# Fitting a minibinder to an aromatic patch ringed with lysines

The target is a cyclic di-GMP phosphodiesterase from Eubacteriales, or possibly one domain of it. The site poses a mixed chemical problem: a tryptophan, a tyrosine and several phenylalanines need shielding from water, while the lysines and glutamines around them need polar partners or continued access to solvent. A 63-residue helical minibinder has to accommodate both.

Target sequence: MSNDNDFDLFESNIDDLLKLLKFDSNTYKHSMNVAQYSKKFTELLGDEVNINTIYYSGLFHDIGKIKVDSSILNKKSELKPEEFSSMMKHSQFGYNILKRTHMPKEMKFAAFFHHERWDGKGYPWHLEAGQIPKVARLISICDVFDALTSDRPYRKAYSIEKALNIMQNSKGQFDRELFKAFIDNLDSIIDR

Starting binder sequence: MKEEYKERLLELMEKLKKTNDPELLEEFYKAIREVIRVSSEDEFDEFFSTKEFQDFLDDHPFF

Folding the sequences together gives this model.
């Protein structure tokens, strides 16, 4: 009984979140790519997880950007420190949006923690190593990869080779074993 | 999960309602990391979703 009502509410909330996500075409396109990469990567790892939940975690990891001032979100130059501080709030905004729609914990954790760094120098809580939920560690890798390999208003996409070199040289940012698995499976992750 | 870690965290949250002391905020970060270390993800999600914790986050945005 409640399962049928919960499923209908979940699907309706996903549709509503999708409509919200389309507020910005760059955010929407990035989110679609991260969702696809995250799904494929998780499938290849063979973990016992709900693949659709991971897909939606990638898809909505940046939903909080709808509450970031559009002048900051769409700025074509480097953000000032105070503007960057405002941008960082998208992780908390995303959590709050997803909490209100009763999404699984993975989706909420991805939104809140996908900017945490393995070395504890990330945000919002400076989590380190295994303290960071695995979904957030996985999505962080996919997020950065897409950002480096997609065209930006101020920078052309890097080649995959250069993007991976940049990511490898970002010492302490990524779960090393998870990143190695990403590299080892990259051809399959980006297929299509 | 150990209740003493939750109690420490709740104590720090209450103190932070009264001040913006950077040292107290750093103690909060340490406390939340300890709660995460000793909790399952389900246990943490349950705590994180409480009205008390969410009200605290709304009043003290991080960054």
């Amino acid at each position: 009984m409640s399962n049928d009502n919960d499923f209908d509410l979940f699907e309706s909330n996903i549709d509503d979140l999708l409509k919200l996500l389309k507020f910005d075409s760059n955010t929407y396109k990035h989110s679609m790519n991260v969702a696809q990469y995250s799904k494929k990567f998780t499938e290849l790892l063979g973990d016992e997880v709900n693949i659709n939940t991971i897909y939606y975690s990638g898809l909505f990891h940046d939903i909080g950007k709808i509450k970031v001032d559009s002048s900051i979100l769409n700025k074509k130059s480097e953000l000032k420190p105070e503007e960057f501080s405002s941008m960082m709030k998208h992780s908390q905004f995303g959590y709050n949006i997803l909490k209100r729609t009763h999404m699984p914990k993975e989706m909420k954790f991805a939104a809140f923690f996908h900017h945490e760094r393995w070395d504890g120098k990330g945000y919002p809580w400076h989590l380190e190593a295994g303290q960071i939920p695995k979904v957030a560690r996985l999505i962080s890798i996919c997020d950065v990869f897409d950002a480096l390999t997609s065209d930006r208003p101020y920078r052309k996409a890097y080649s995959i080779e250069k993007a991976l070199n940049i990511m490898q040289n970002s010492k302490g940012q990524f779960d090393r074993e998870l990143f190695k698995a990403f590299i080892d499976n990259l051809d399959s992750i980006i297929d299509r | 999960m150990k209740e003493e870690y939750k109690e420490r965290l709740l104590e720090l949250m209450e103190k932070l309602k009264k001040t913006n002391d950077p040292e107290l905020l750093e103690e909060f970060y340490k406390a939340i990391r300890e709660v995460i270390r000793v909790s399952s993800e389900d246990e943490f999600d349950e705590f994180f979703s409480t009205k008390e914790f969410q009200d605290f986050l709304d009043d003290h945005p991080f960054f």

Every structure and binding effect here is a computer prediction, and none has been measured. All substitutions are in the binder, and each variant is compared with its parent, the best design up to that point.

At the start, the binder's helix 2 lies against the target loop bearing Trp125. Helix 3 meets the target's Phe109, Lys105 and Lys108, while helix 4 and the tail reach toward the target's Tyr95 and Gln92.

## R37F+E41D+D45K

The interface of R37F+E41D+D45K is likely far worse than the parent's, and no reliable pose emerges. In the parent's helix 3, Glu41 and Asp45 rest against the target's Lys105 and Phe109, and Asp45 forms a salt bridge with target Lys108. Binder Arg37 only grazes target Gln131. Putting a positive charge among lysines is a plausible cause, though the other substitutions may contribute.

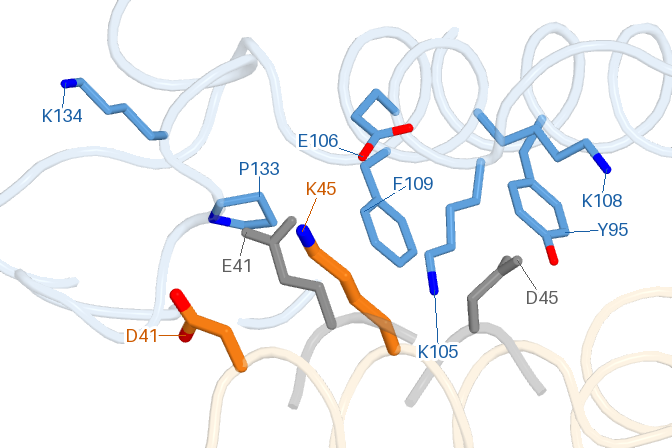
D45K and E41D near target Lys105, Lys108 and Phe109, with old side chains in gray, new ones in orange and target residues in blue. The close-ups each come from a single predicted structure, whose polar contacts are dashed; only those that persist from model to model count as bonds in the text.

## I36V+F44L

With I36V+F44L, predicted binding moves neither up nor down, so the parent stays. Shortening binder Ile36 in helix 2 preserves contact with target Leu127 and Gln131 but gives up Trp125. In helix 3, Phe44 covers target Phe109, Phe113 and Trp125, whereas leucine hardly reaches Phe109. That large ring appears dispensable.

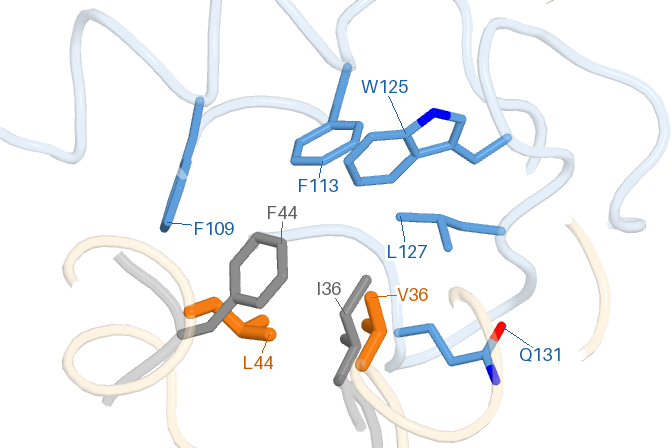
I36V and F44L with target Phe109, Phe113, Trp125, Leu127 and Gln131.

## Y29F+Q54D+P61D

In the Y29F+Q54D+P61D variant, the modelled association is about as strong as in the parent, which is retained. Binder Phe29 lies on target Trp125 and His126 just as tyrosine does, suggesting the hydroxyl adds little. The binder's Asp54 gives up target Tyr95 but pairs with Lys99, and its Asp61 pairs with target Lys89. Exposed salt bridges often barely repay the cost of displacing water, which may be the case here.

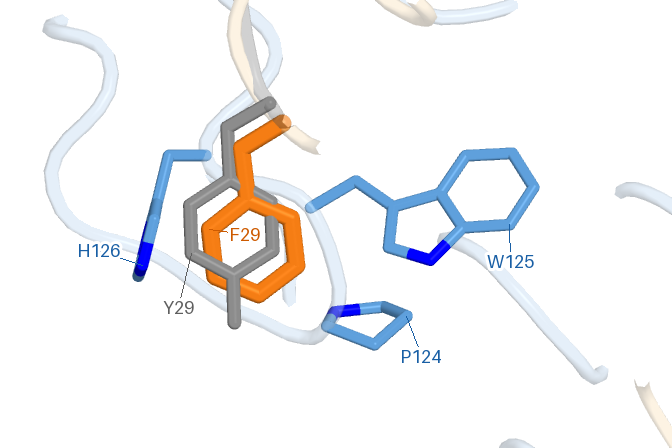
Y29F beside target Pro124, Trp125 and His126.

## D58N+F62I

Binding-wise, D58N+F62I is predicted to be essentially unchanged, and neither substitution is kept. In helix 4, Asn58 hydrogen-bonds to target Gln92 and Asn96, which the aspartate only brushes. In the tail, Ile62 exchanges the phenylalanine's contact with target Trp125 for Gln92, Phe112 and Pro124. The new contacts bring no clear net gain.

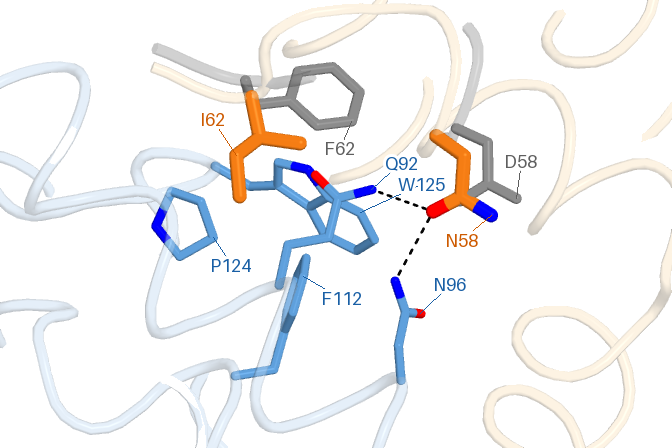
F62I and D58N among target Gln92, Asn96, Phe112, Pro124 and Trp125.

## Y29H+F44V

Y29H+F44V likely makes a better interface than the parent does, and becomes the new parent. Binder His29 keeps a flat ring against target Trp125 and His126. Val44 retains only target Phe109, losing Phe113 and Trp125. Nearby, binder Arg33 gains contact with target His126 and a backbone hydrogen bond with Gln131. Smaller side chains may let the helices settle differently, but neither substitution can be credited alone.

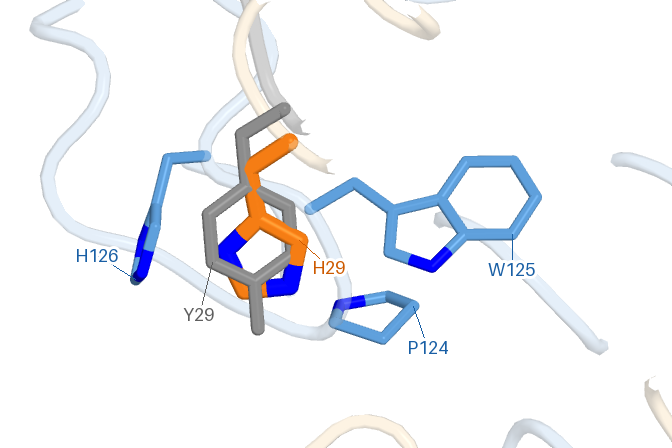
Y29H next to target Pro124, Trp125 and His126.

## K51D+F62V

Predicted binding moves upward with K51D+F62V, and both are carried forward. Binder position 51, in helix 4, has no persistent target contact before or after, although aspartate may suit the positively charged surroundings. In this parent, Phe62 rests only on target Gln92. Val62 also reaches Phe112 and Trp125 and makes backbone hydrogen bonds with Gln92 and Trp125, suggesting that the tail lies closer.

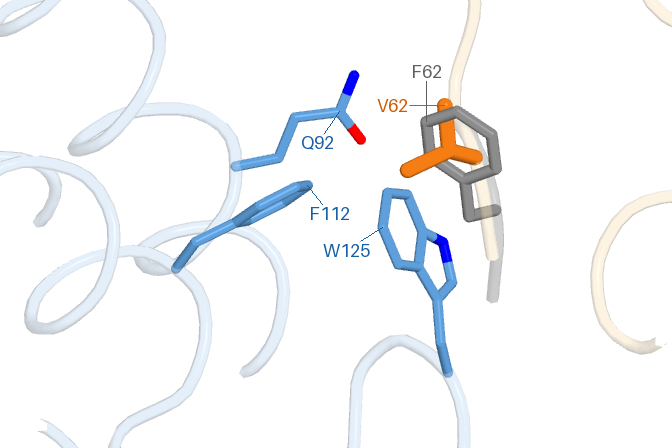
F62V with target Gln92, Phe112 and Trp125.

## F48V+L57E+V62L

In the F48V+L57E+V62L variant, the predicted association is far weaker than in the parent, with no trustworthy pose. Binder Phe48, in helix 3, sits among target Tyr95, Phe109, Phe112, Phe113 and Trp125, a space valine probably cannot fill. L57E also puts a charge where leucine covers target Tyr95, and V62L enlarges a closely packed tail residue. Any of these could matter, and all are dropped.

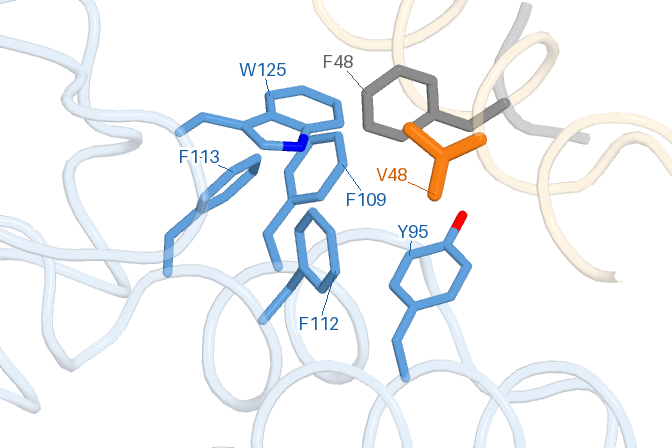
F48V amid target Tyr95, Phe109, Phe112, Phe113 and Trp125.

## I32F+F48W+F63Y

Binding-wise, I32F+F48W+F63Y is predicted to be severely impaired, and its placement is uncertain. Each substitution adds bulk at an existing contact: binder Ile32 against target Trp125, Phe48 in the aromatic cluster, and Phe63 against target Met88, Tyr123 and Pro124. Crowding is a reasonable inference, though its source is unresolved. The parent stands.

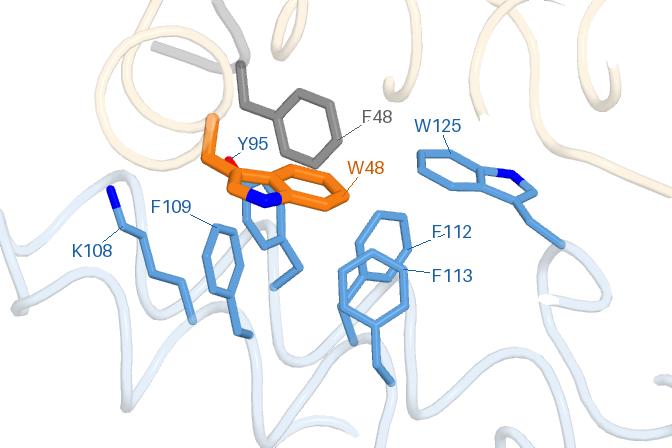
F48W, with the variant laid onto the earlier design's pose, near target Tyr95, Phe109, Phe112, Phe113 and Trp125.

## F48W+Q54R+V62S

The F48W+Q54R+V62S interface is likely much worse than the parent's, and the model cannot place it reliably. Tryptophan again may overfill the space around binder Phe48. In addition, Arg54 brings positive charge to where glutamine touches target Lys99, and Ser62 removes nonpolar surface facing target Phe112 and Trp125. None is kept.

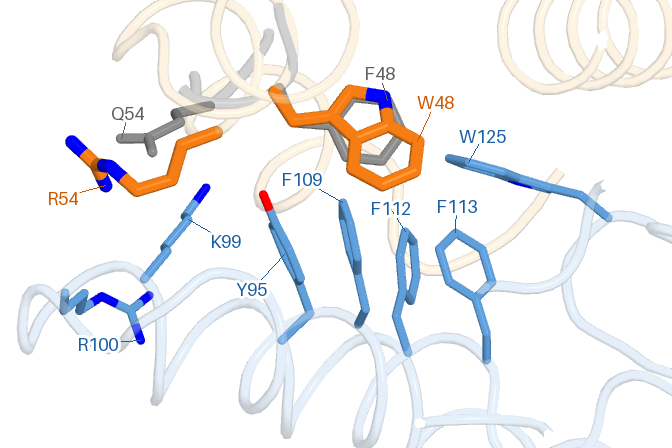
F48W and Q54R, with the variant laid onto the earlier design's pose, near target Tyr95, Lys99, Arg100, Phe112 and Trp125.

## F28E+F53W

For F28E+F53W, predicted binding falls steeply and no dependable pose is found, so the parent remains. Binder Phe28 in helix 2 and Phe53 in helix 4 both lean on target Trp125. Glutamate puts a charge into this nonpolar setting, and tryptophan demands more room. Either could disturb the pocket around Trp125 or the binder's own fold.

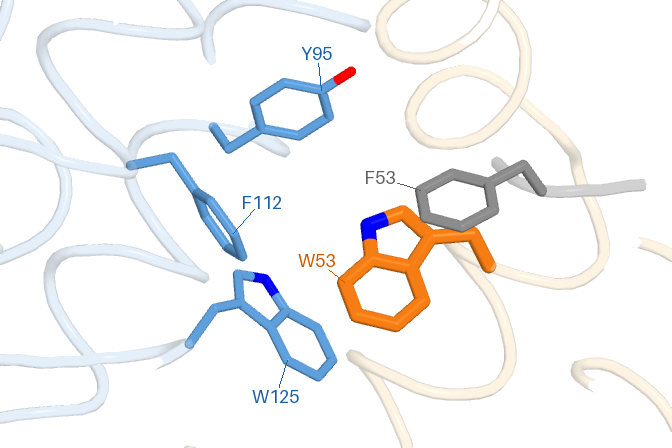
F53W near target Tyr95, Phe112 and Trp125.

## I32L+F48Y

In the I32L+F48Y variant, the modelled association is much weaker than in the parent and lacks a convincing pose. Both discarded substitutions look conservative. Leucine, however, moves the branch point of binder residue 32 beside target Trp125, and Tyr48 adds a hydroxyl that may find no partner among the target's rings. Every replacement of Phe48 so far accompanies a large predicted loss, although none is tested alone.

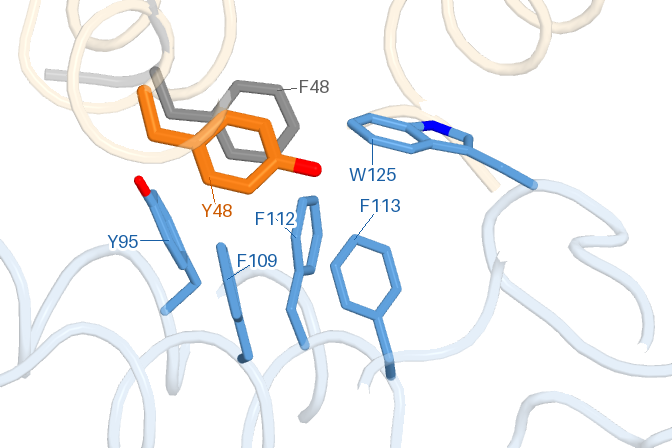
F48Y, with the variant laid onto the earlier design's pose, among target Tyr95, Phe109, Phe112, Phe113 and Trp125.

## I32V+D58T

Binding-wise, I32V+D58T is predicted to be improved, and it becomes the parent. Binder Val32 still touches target Trp125, keeping isoleucine's branching with less bulk, and neighboring Arg33 now packs against that ring too. In this parent, Asp58 forms salt bridges with target Lys99 and Arg100; threonine trades them for a hydrogen bond to Gln92. Those charge pairs appear expendable, though the benefit could come from either substitution.

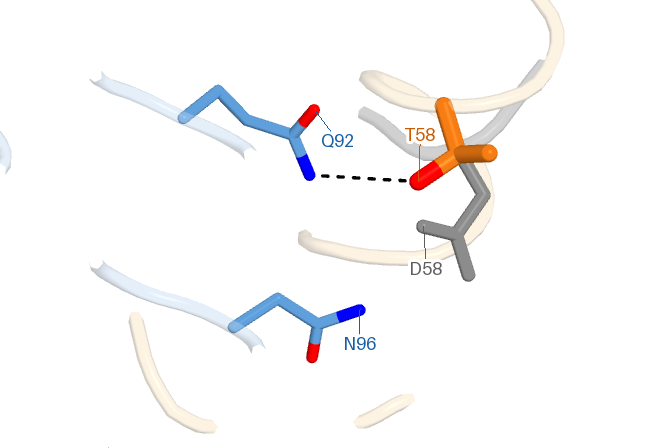
D58T, with the old binder laid onto the new pose, beside target Gln92 and Asn96.

## K15L+P61D

The K15L+P61D interface is likely about equal to the parent's, and the pair is not adopted. Binder position 15, in helix 1, makes no lasting target contact as lysine or leucine. In the tail, Asp61 just skims target Lys89, where proline has no regular partner. So little changes at the interface that a neutral result is unsurprising.

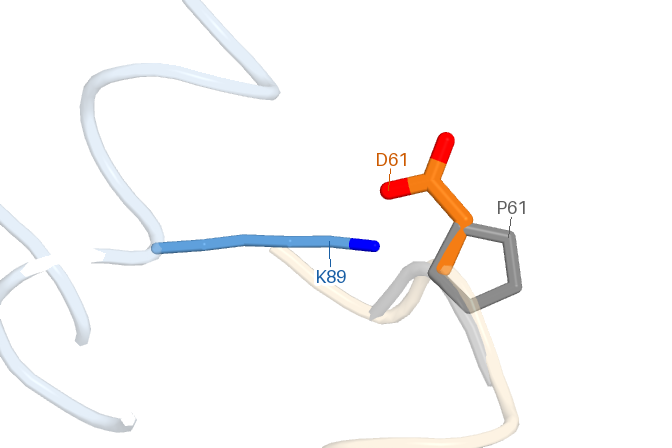
P61D near target Lys89.

## L10K+S49D

Predicted binding drops sharply with L10K+S49D, and the parent is kept. Binder position 10, in helix 1, stays clear of the target. In helix 3, Ser49 hydrogen-bonds to target Tyr95 and Lys108. Aspartate keeps the Tyr95 bond, forms a salt bridge with Lys108 and touches Lys99, while binder Asp45 loses its backbone hydrogen bond with Tyr95. These mostly attractive contacts do not explain so large a loss.

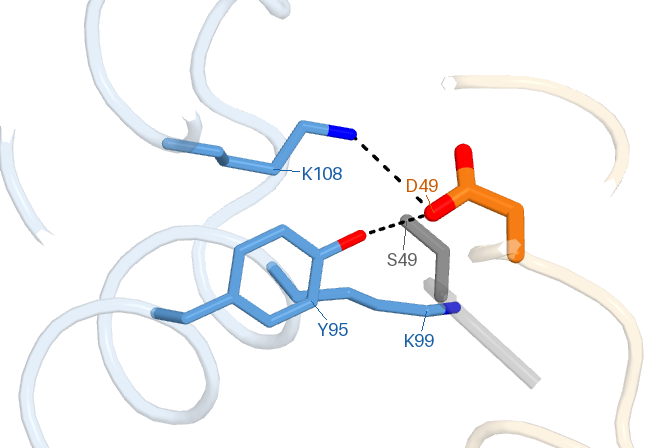
S49D with target Tyr95, Lys99 and Lys108.

## L10K+V35A+P61D

In the L10K+V35A+P61D variant, the predicted association is stronger than in the parent, and all three are adopted. Binder positions 10 and 35 make no sustained target contact before or after, and Asp61 again only grazes target Lys89. Elsewhere, binder Phe53 regains target Trp125, and Arg33 regains His126 and its backbone hydrogen bond with Gln131. An indirect repacking is possible, but the cause is unclear. Since L10K is tolerated here, S49D becomes the likelier source of the preceding loss.

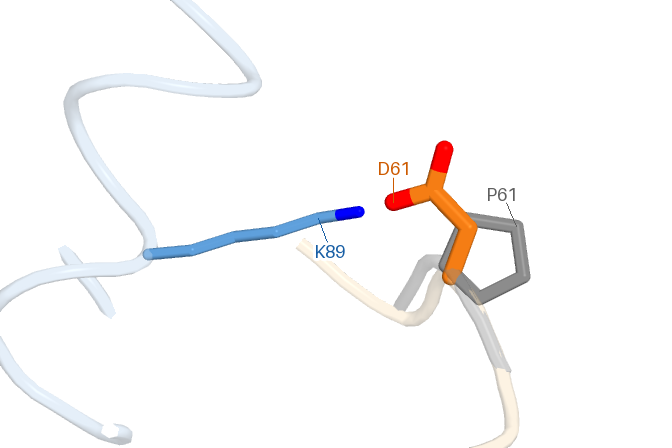
P61D beside target Lys89.

## I36Y+D45A+S49M

Binding-wise, I36Y+D45A+S49M is predicted to be badly impaired, with no credible pose, and is not kept. Binder Asp45 and Ser49 both hydrogen-bond to target Tyr95 and engage Lys108, which alanine and methionine side chains cannot reproduce. Tyr36 also adds bulk where isoleucine meets target Leu127. Losing the polar network is a plausible explanation, though it is not isolated.

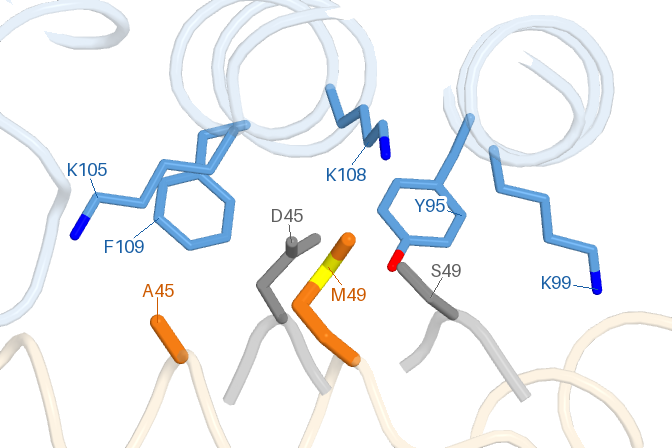
D45A and S49M near target Tyr95, Lys99, Lys105, Lys108 and Phe109.

## The final design

The best design carries L10K+Y29H+I32V+V35A+F44V+K51D+D58T+P61D+F62V. It is predicted to bind far better than the starting design, with a confidently modelled interface. In this model, binder Asp51 forms a salt bridge with target Lys99, while Val62 is no longer among the main contacts.

Final binder sequence: MKEEYKERLKELMEKLKKTNDPELLEEFHKAVREAIRVSSEDEVDEFFSTDEFQDFLTDHDVF

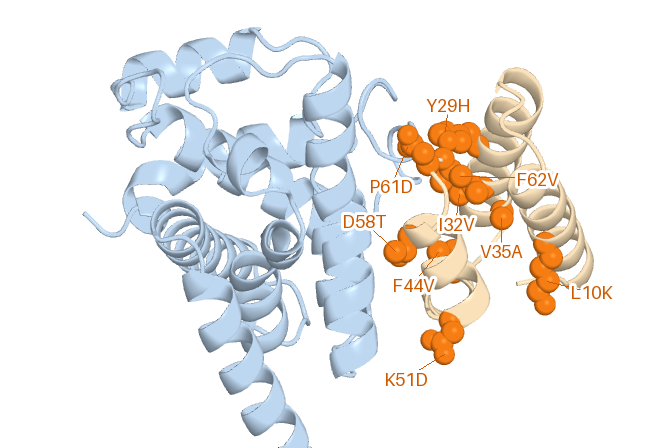
The whole final complex, with the target in pale blue, the binder in pale orange and side chains that differ from the start as orange spheres.

## What this target wants from a binder

The predictions favor a nonpolar pocket around target Trp125, lined by binder Phe28, His29, Val32, Phe53, Leu57 and Phe63, with Arg33 hydrogen-bonding to the tryptophan's backbone. They favor phenylalanine at binder position 48, against target Tyr95, Phe112 and Phe113, and compact valines at positions 32, 44 and 62.

At the rim, they favor acidic binder residues at 41, 42, 45 and 51, facing target Lys105, Lys108 and Lys99. Small hydroxyl side chains suit the hydrogen-bonding positions: binder Ser49 for target Tyr95 and Lys108, and Thr58 for target Gln92.

The predictions argue against replacing binder Phe48, Asp45 or Ser49, adding bulk or charge around target Trp125, and pointing positive residues at the target's lysines. Extra salt bridges do not reliably improve predicted binding. Because every variant combines substitutions, each preference for a single position remains an inference.